The site on this methyl-accepting chemotaxis protein posed a problem of mixed chemistry. Its helices displayed exposed hydrophobic side chains among closely spaced acids and bases, so a binder had to cover nonpolar surface while accommodating charges of both signs. The starting binder was a nanobody of 113 residues.

Target sequence: MPNETIRVNLVNAINEMNKLLEVCNDENQKFEIRIKIRELFQRLDRVIVATLDSGTPEFAEAIESLKSLTAKAIEAKQSLDKVAETINKAAEAIGKVEKLVKNVVGVLAIL

Starting nanobody: DVQLQASGGGSVQAGGSLRLSCVASQNISIFFYVGWYRQVPGSQRERVALIMDDEIRYAGSVEGRFTISRDNAKNSIYLQMNNLKPEDSAVYYCRADRYFSYWGQGTQVTVSS

Residues were numbered sequentially along each chain, not by an antibody convention. All structures and binding changes were computed, and none was confirmed by measurement. Each round was compared with the parent, the best design up to that point.

## Round 1: Y33R

In CDR1, the binder's Tyr33 lay against target Ile35 and Glu39 and hydrogen-bonded to the latter. After Y33R, the binder was predicted to hold the target far more loosely, and the parent was kept. No reliable binding geometry emerged. Arginine might have paired with Glu39, but it was probably a poor substitute for a ring beside Ile35.

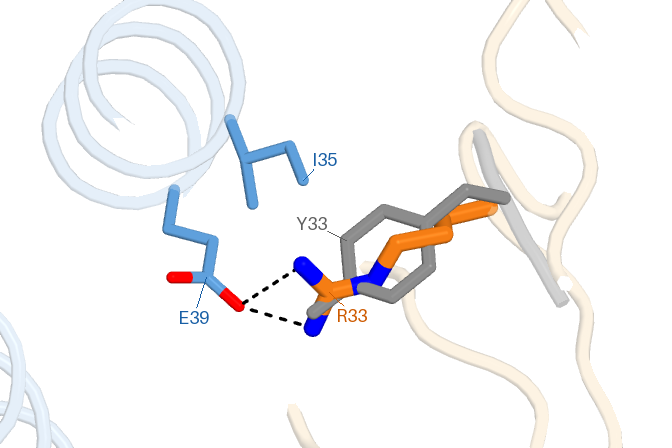
Y33R near target Ile35 and Glu39, with the old side chain in gray, the new one in orange and target residues in blue. These views use one predicted model apiece and draw its polar contacts as dashes; the text follows the consensus of the predictions, so the two can differ.

## Round 2: L50R

The binder's Leu50, in CDR2, touched target Phe31 and Ile35. With L50R, the modelled binding appeared much weaker, so the mutation was dropped. The variant could not be placed on the target with confidence, plausibly because a charged group is costly to bury against hydrophobic side chains.

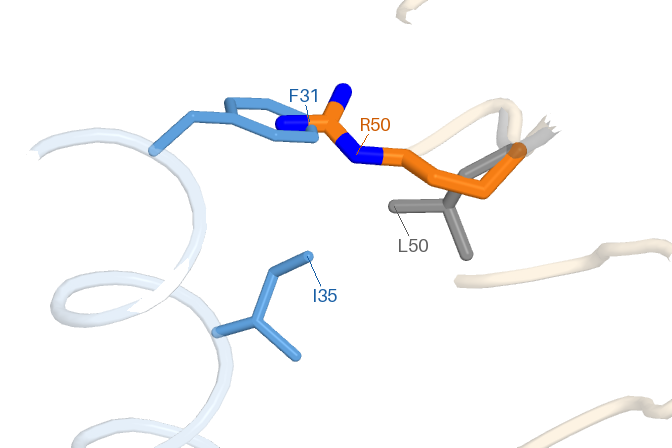
L50R laid onto the parent's pose, with target Phe31 and Ile35.

## Round 3: R95Y

In CDR3, the binder's Arg95 formed a salt bridge with target Glu39 while lying near the like charge of target Arg43. The R95Y variant was predicted to be the weaker binder and was set aside. Its pose was uncertain, but the result suggested that the salt bridge was worth more than relief from the neighboring repulsion.

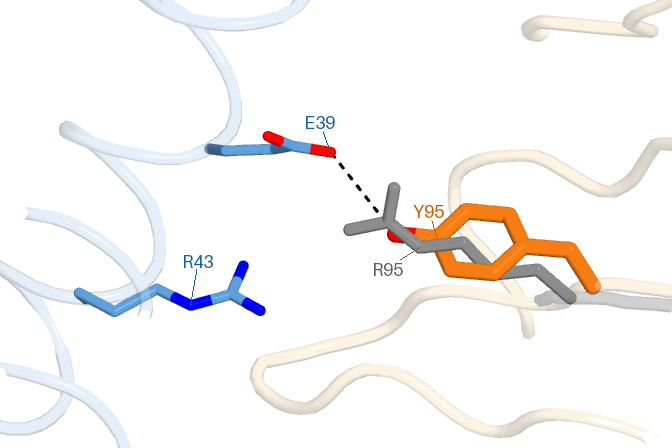
R95Y with target Glu39 and Arg43.

## Round 4: D53L

The binder's Asp53, in CDR2, formed a salt bridge with target Arg38. D53L was probably a neutral change, according to the prediction, and the parent stayed. Leucine only grazed Arg38, and binder Met52 lost contact with target Phe31. This salt bridge seemed dispensable, perhaps because exposed ion pairs gain little over solvation by water.

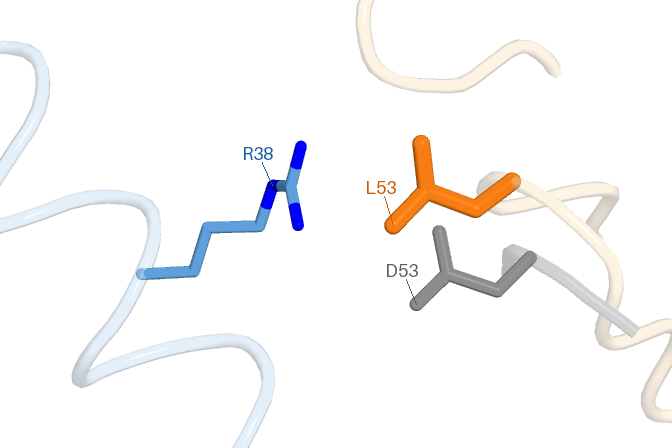
D53L with target Arg38.

## Round 5: F32Y

The binder's Phe32, in CDR1, rested against target Arg38 and Gln42. The predicted consequence of F32Y was essentially unchanged binding, and it was not adopted. Tyrosine kept the contact with Gln42 but not Arg38, while binder Glu55 drew away from target Phe31. The added hydroxyl apparently brought no net benefit.

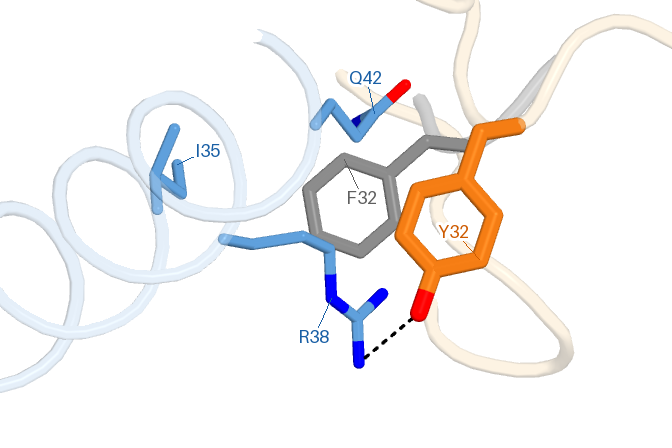
F32Y with target Ile35, Arg38 and Gln42.

## Round 6: R57N/F100E

The binder's Arg57, in CDR2, touched target Phe31 near the like charge of Arg34. Its Phe100, in CDR3, nestled among target Arg46, Glu98, Val101, Lys102 and Ala109. R57N/F100E was computed to be unfavorable for binding and was rejected. No dependable pose was found. Replacing a well-surrounded ring with a carboxylate was a plausible cause, although the two mutations were not tested separately.

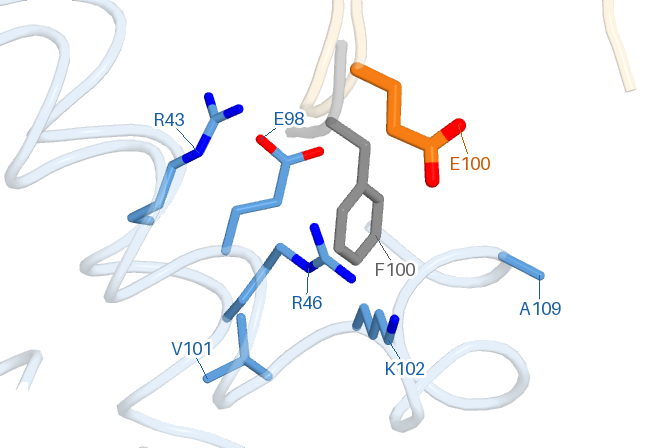
F100E with target Arg43, Arg46, Glu98, Val101, Lys102 and Ala109.

## Round 7: L50D/Y102F

The binder's Leu50 lay against target Phe31 and Ile35, whereas its Tyr102, in CDR3, only brushed target Ala109. After L50D/Y102F, the predicted hold on the target was far looser, and the parent remained. The binding geometry was unresolved. A charge facing hydrophobic surface was again the likelier culprit, though an effect of Y102F could not be excluded.

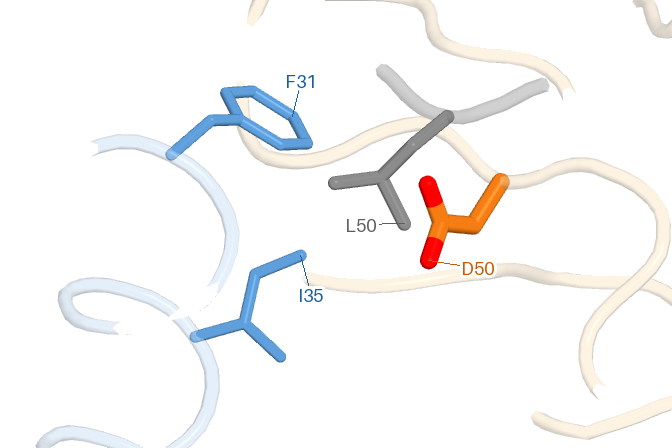
L50D with target Phe31 and Ile35.

## Round 8: F32D

The ring of binder Phe32 made nonpolar contact with target Arg38 and Gln42. With F32D, the binder was predicted to bind more tightly, and the variant became the parent. Aspartate formed a salt bridge with Arg38 and a hydrogen bond with Gln42. In this setting, those polar interactions apparently outweighed several costs: binder Leu50 left target Ile35, binder Glu55 left target Phe31, and binder Asp97 approached the like charge of target Glu98.

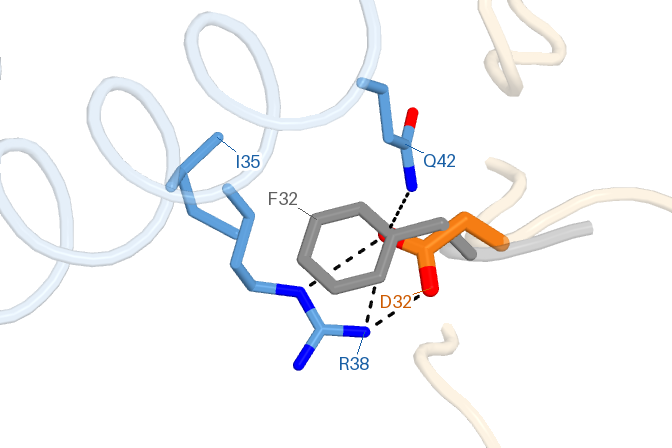
F32D with target Ile35, Arg38 and Gln42.

## Round 9: R98L

The binder's Arg98, in CDR3, made only marginal contact with target Gln42. The R98L variant was the stronger binder in the prediction and was carried forward. Leucine was just as peripheral, so direct contacts did not explain the gain. Elsewhere, binder framework residue Arg47 was no longer close to the like charge of target Lys36, which may have helped.

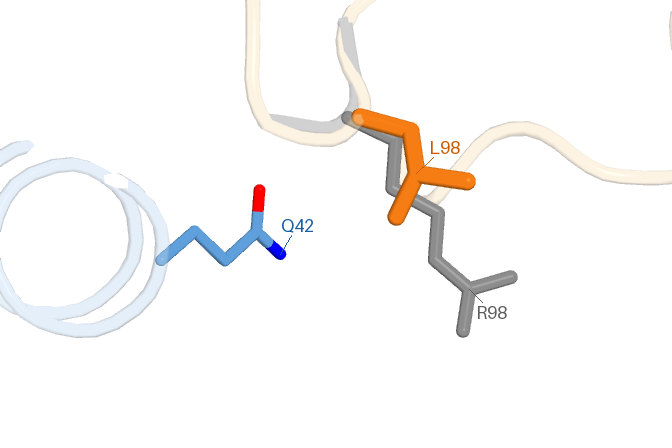
R98L with target Gln42.

## Round 10: Y33N/M52V

The binder's Tyr33 contacted target Ile35 and Glu39, and its Met52, in CDR2, reached target Phe31, Ile35 and Arg38. Y33N/M52V was judged likely to give a much poorer binder and was discarded. The model offered no trustworthy pose. Both replacements were smaller and may have left the surface around Ile35 uncovered, but their shares of the loss were unknown.

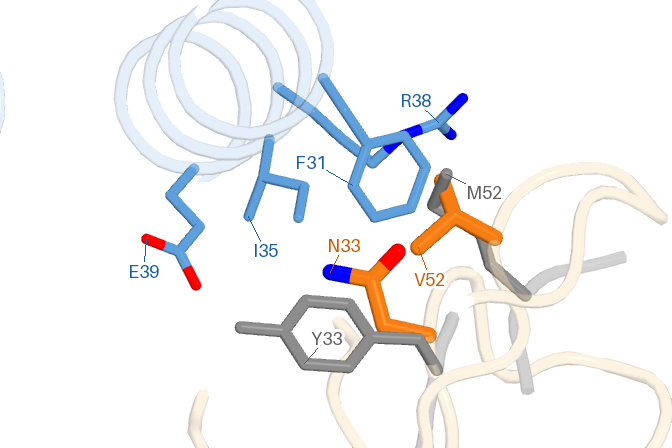
Y33N/M52V with target Phe31, Ile35, Arg38 and Glu39.

## Round 11: D32F

The binder's Asp32 held a salt bridge to target Arg38 and a hydrogen bond to Gln42. The computed consequence of D32F, now alongside Leu98, was greatly weakened binding, and the parent stood. The ring touched target Arg38, Glu39 and Gln42 but could form neither polar bond, and binder Met52 lost contact with Arg38. Renewed contacts from binder Leu50 to target Ile35 and from binder Glu55 to target Arg34 evidently did not compensate.

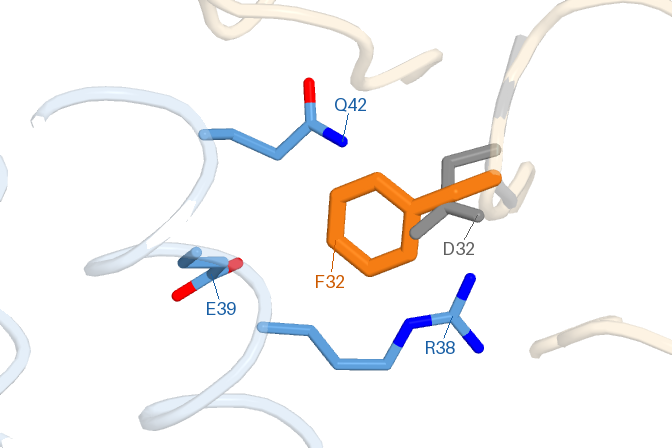
D32F with target Arg38, Glu39 and Gln42.

## Round 12: L50F/S101F

The binder's Leu50 now touched only target Phe31, and its Ser101, in CDR3, hydrogen-bonded to target Arg43 and Glu98. L50F/S101F was predicted to be highly unfavorable for binding and was not retained. The complex could not be modelled with confidence. Either ring might have crowded the interface, and removing the serine hydroxyl eliminated its side-chain hydrogen bonding.

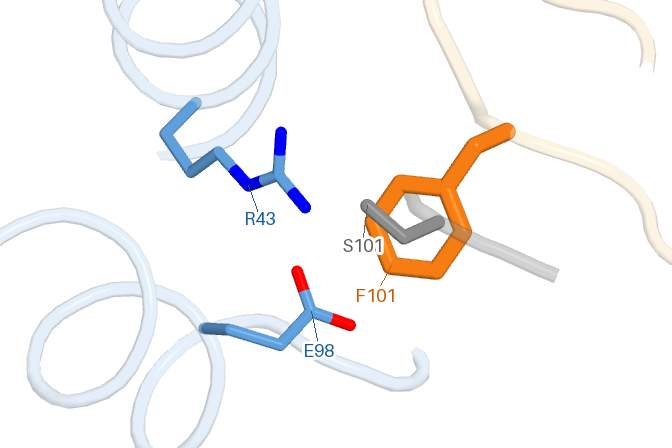
S101F with target Arg43 and Glu98.

## Round 13: M52F

The flexible side chain of binder Met52 lay across target Phe31, Ile35 and Arg38. After M52F, the binder was expected to hold the target more loosely, so the parent was unchanged. The ring kept those neighbors and added target Arg34, which also paired with binder Glu55, while binder Arg47 lost contact with Phe31. The contacts gave no clear reason for the decline.

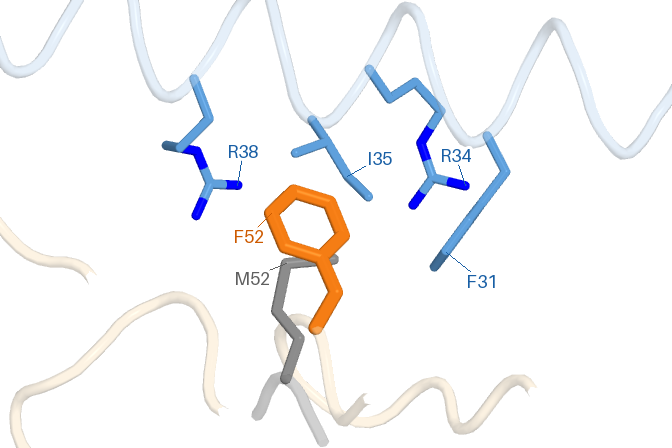
M52F with target Phe31, Arg34, Ile35 and Arg38.

## Round 14: L50G

The binder's Leu50 supplied hydrophobic contact with target Phe31. With L50G, the computed binding appeared less tight, and leucine was kept. Glycine scarcely reached Phe31, and the pose shifted. Binder Tyr33 moved onto Phe31 and gave up its hydrogen bond to target Glu39, while binder Asp32 lost its bond to target Gln42. Leucine thus seemed to act partly as a spacer that kept other residues in register.

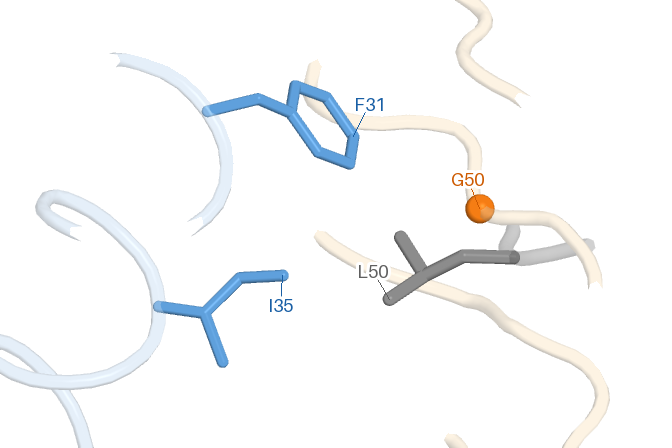
L50G with target Phe31 and Ile35.

## Round 15: D32F/M52F

The binder's Asp32 bonded to target Arg38 and Gln42, and its Met52 touched target Phe31, Ile35 and Arg38. The D32F/M52F variant was predicted to be the stronger binder and became the parent. Phe32 lay against target Arg38, Glu39 and Gln42, and Phe52 spanned target Phe31, Arg34, Ile35 and Arg38. Binder Glu55 gained a salt bridge to Arg34, although binder Tyr33 let go of Glu39.

Each mutation alone had lowered predicted binding in the same parent, so the benefit belonged to the pair. The rings may have fitted together around Arg38, but each had made the same contacts alone, leaving the cause of this cooperation uncertain.

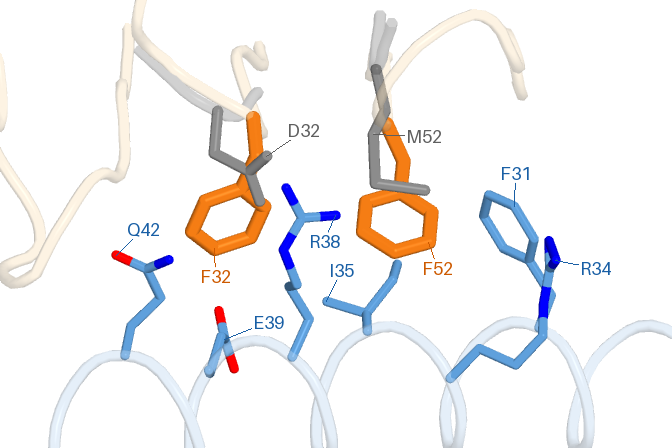
D32F/M52F with target Phe31, Arg34, Ile35, Arg38, Glu39 and Gln42.

## Round 16: D97V

In CDR3, the binder's Asp97 formed a salt bridge with target Arg43 near the like charge of target Glu39. The prediction marked D97V as probably a much worse binder, and it was abandoned. Valine touched Glu39, but the salt bridge was gone. Binder Tyr99 also lost its backbone hydrogen bond to target Gln42, and binder Phe100 left target Arg46, suggesting that the aspartate helped seat the whole loop.

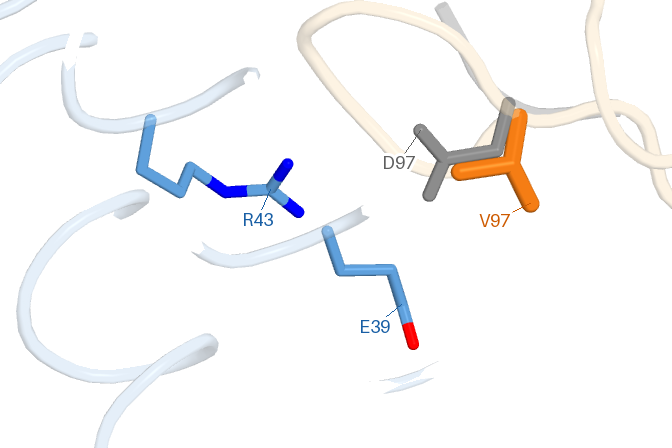
D97V with target Glu39 and Arg43.

## Round 17: L50R

The binder's Leu50 still touched target Phe31, now with Phe52 nearby. The predicted consequence of L50R in this parent was sharply weakened binding, and it was rejected. As in round 2, no credible pose emerged, so the altered surroundings seemed no more hospitable to a charge.

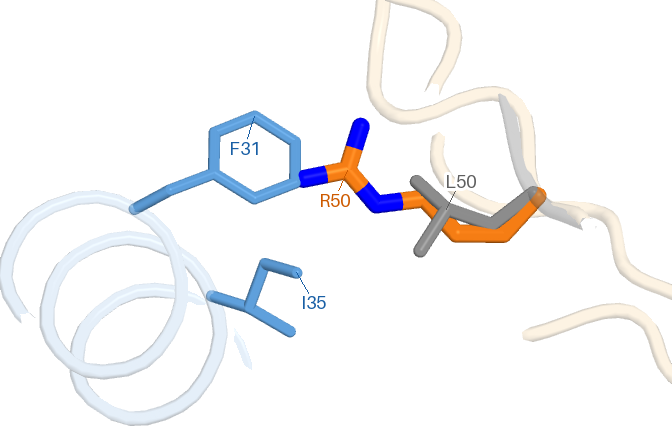
L50R laid onto the parent's pose, with target Phe31 and Ile35.

## Round 18: L50M

The branched side chain of binder Leu50 rested on target Phe31. L50M was computed to be unfavorable for binding, and the parent was retained. Methionine preserved that contact, but binder Asp97 lost its salt bridge to target Arg43, and binder Tyr99 its backbone bond to target Gln42. Leucine's shape, as well as its hydrophobicity, probably helped orient the binder.

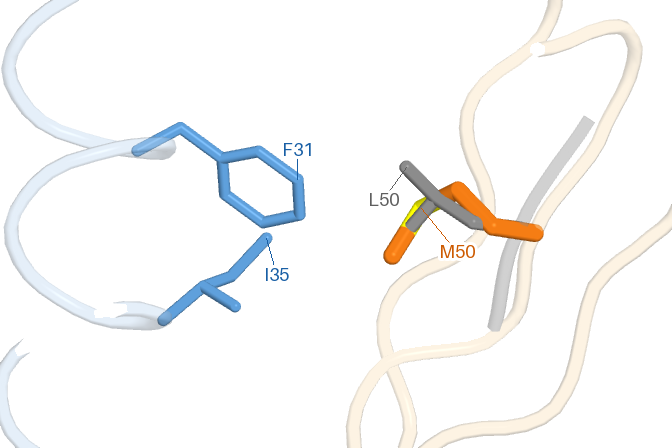
L50M with target Phe31 and Ile35.

## What the target favored

The best design was that of round 15. Because position 32 had returned to phenylalanine, it differed from the start only by M52F/R98L. It had a confidently modelled interface and was predicted to bind far better than the starting nanobody.

Final nanobody: DVQLQASGGGSVQAGGSLRLSCVASQNISIFFYVGWYRQVPGSQRERVALIFDDEIRYAGSVEGRFTISRDNAKNSIYLQMNNLKPEDSAVYYCRADLYFSYWGQGTQVTVSS

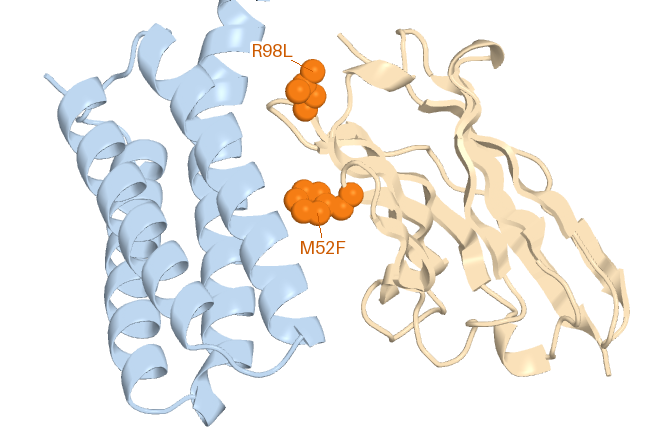
The final complex, with the target in pale blue, the binder in pale orange and side chains that differ from the start as orange spheres.

Over target Phe31 and Ile35, the predictions favored hydrophobic cover from binder Tyr33, Leu50 and Phe52. Leucine was preferred to every replacement tried at position 50. Positions 32 and 52 had to be chosen together: aspartate at 32 suited methionine at 52, but paired phenylalanines did best.

Along the charged surface, the predictions favored binder Arg95 opposite target Glu39 and binder Asp97 opposite target Arg43, despite nearby like charges, whereas the salt bridge from binder Asp53 appeared optional. Leucine was preferred to arginine at binder position 98. The models also supported keeping the ring of binder Phe100 against target Val101 and its neighbors, and a small hydrogen-bonding side chain at binder position 101, although both were changed only in double mutants. The changes to avoid, by these predictions, were placing a charge against the hydrophobic patch, shrinking the side chains that covered it, and breaking the CDR3 salt bridges.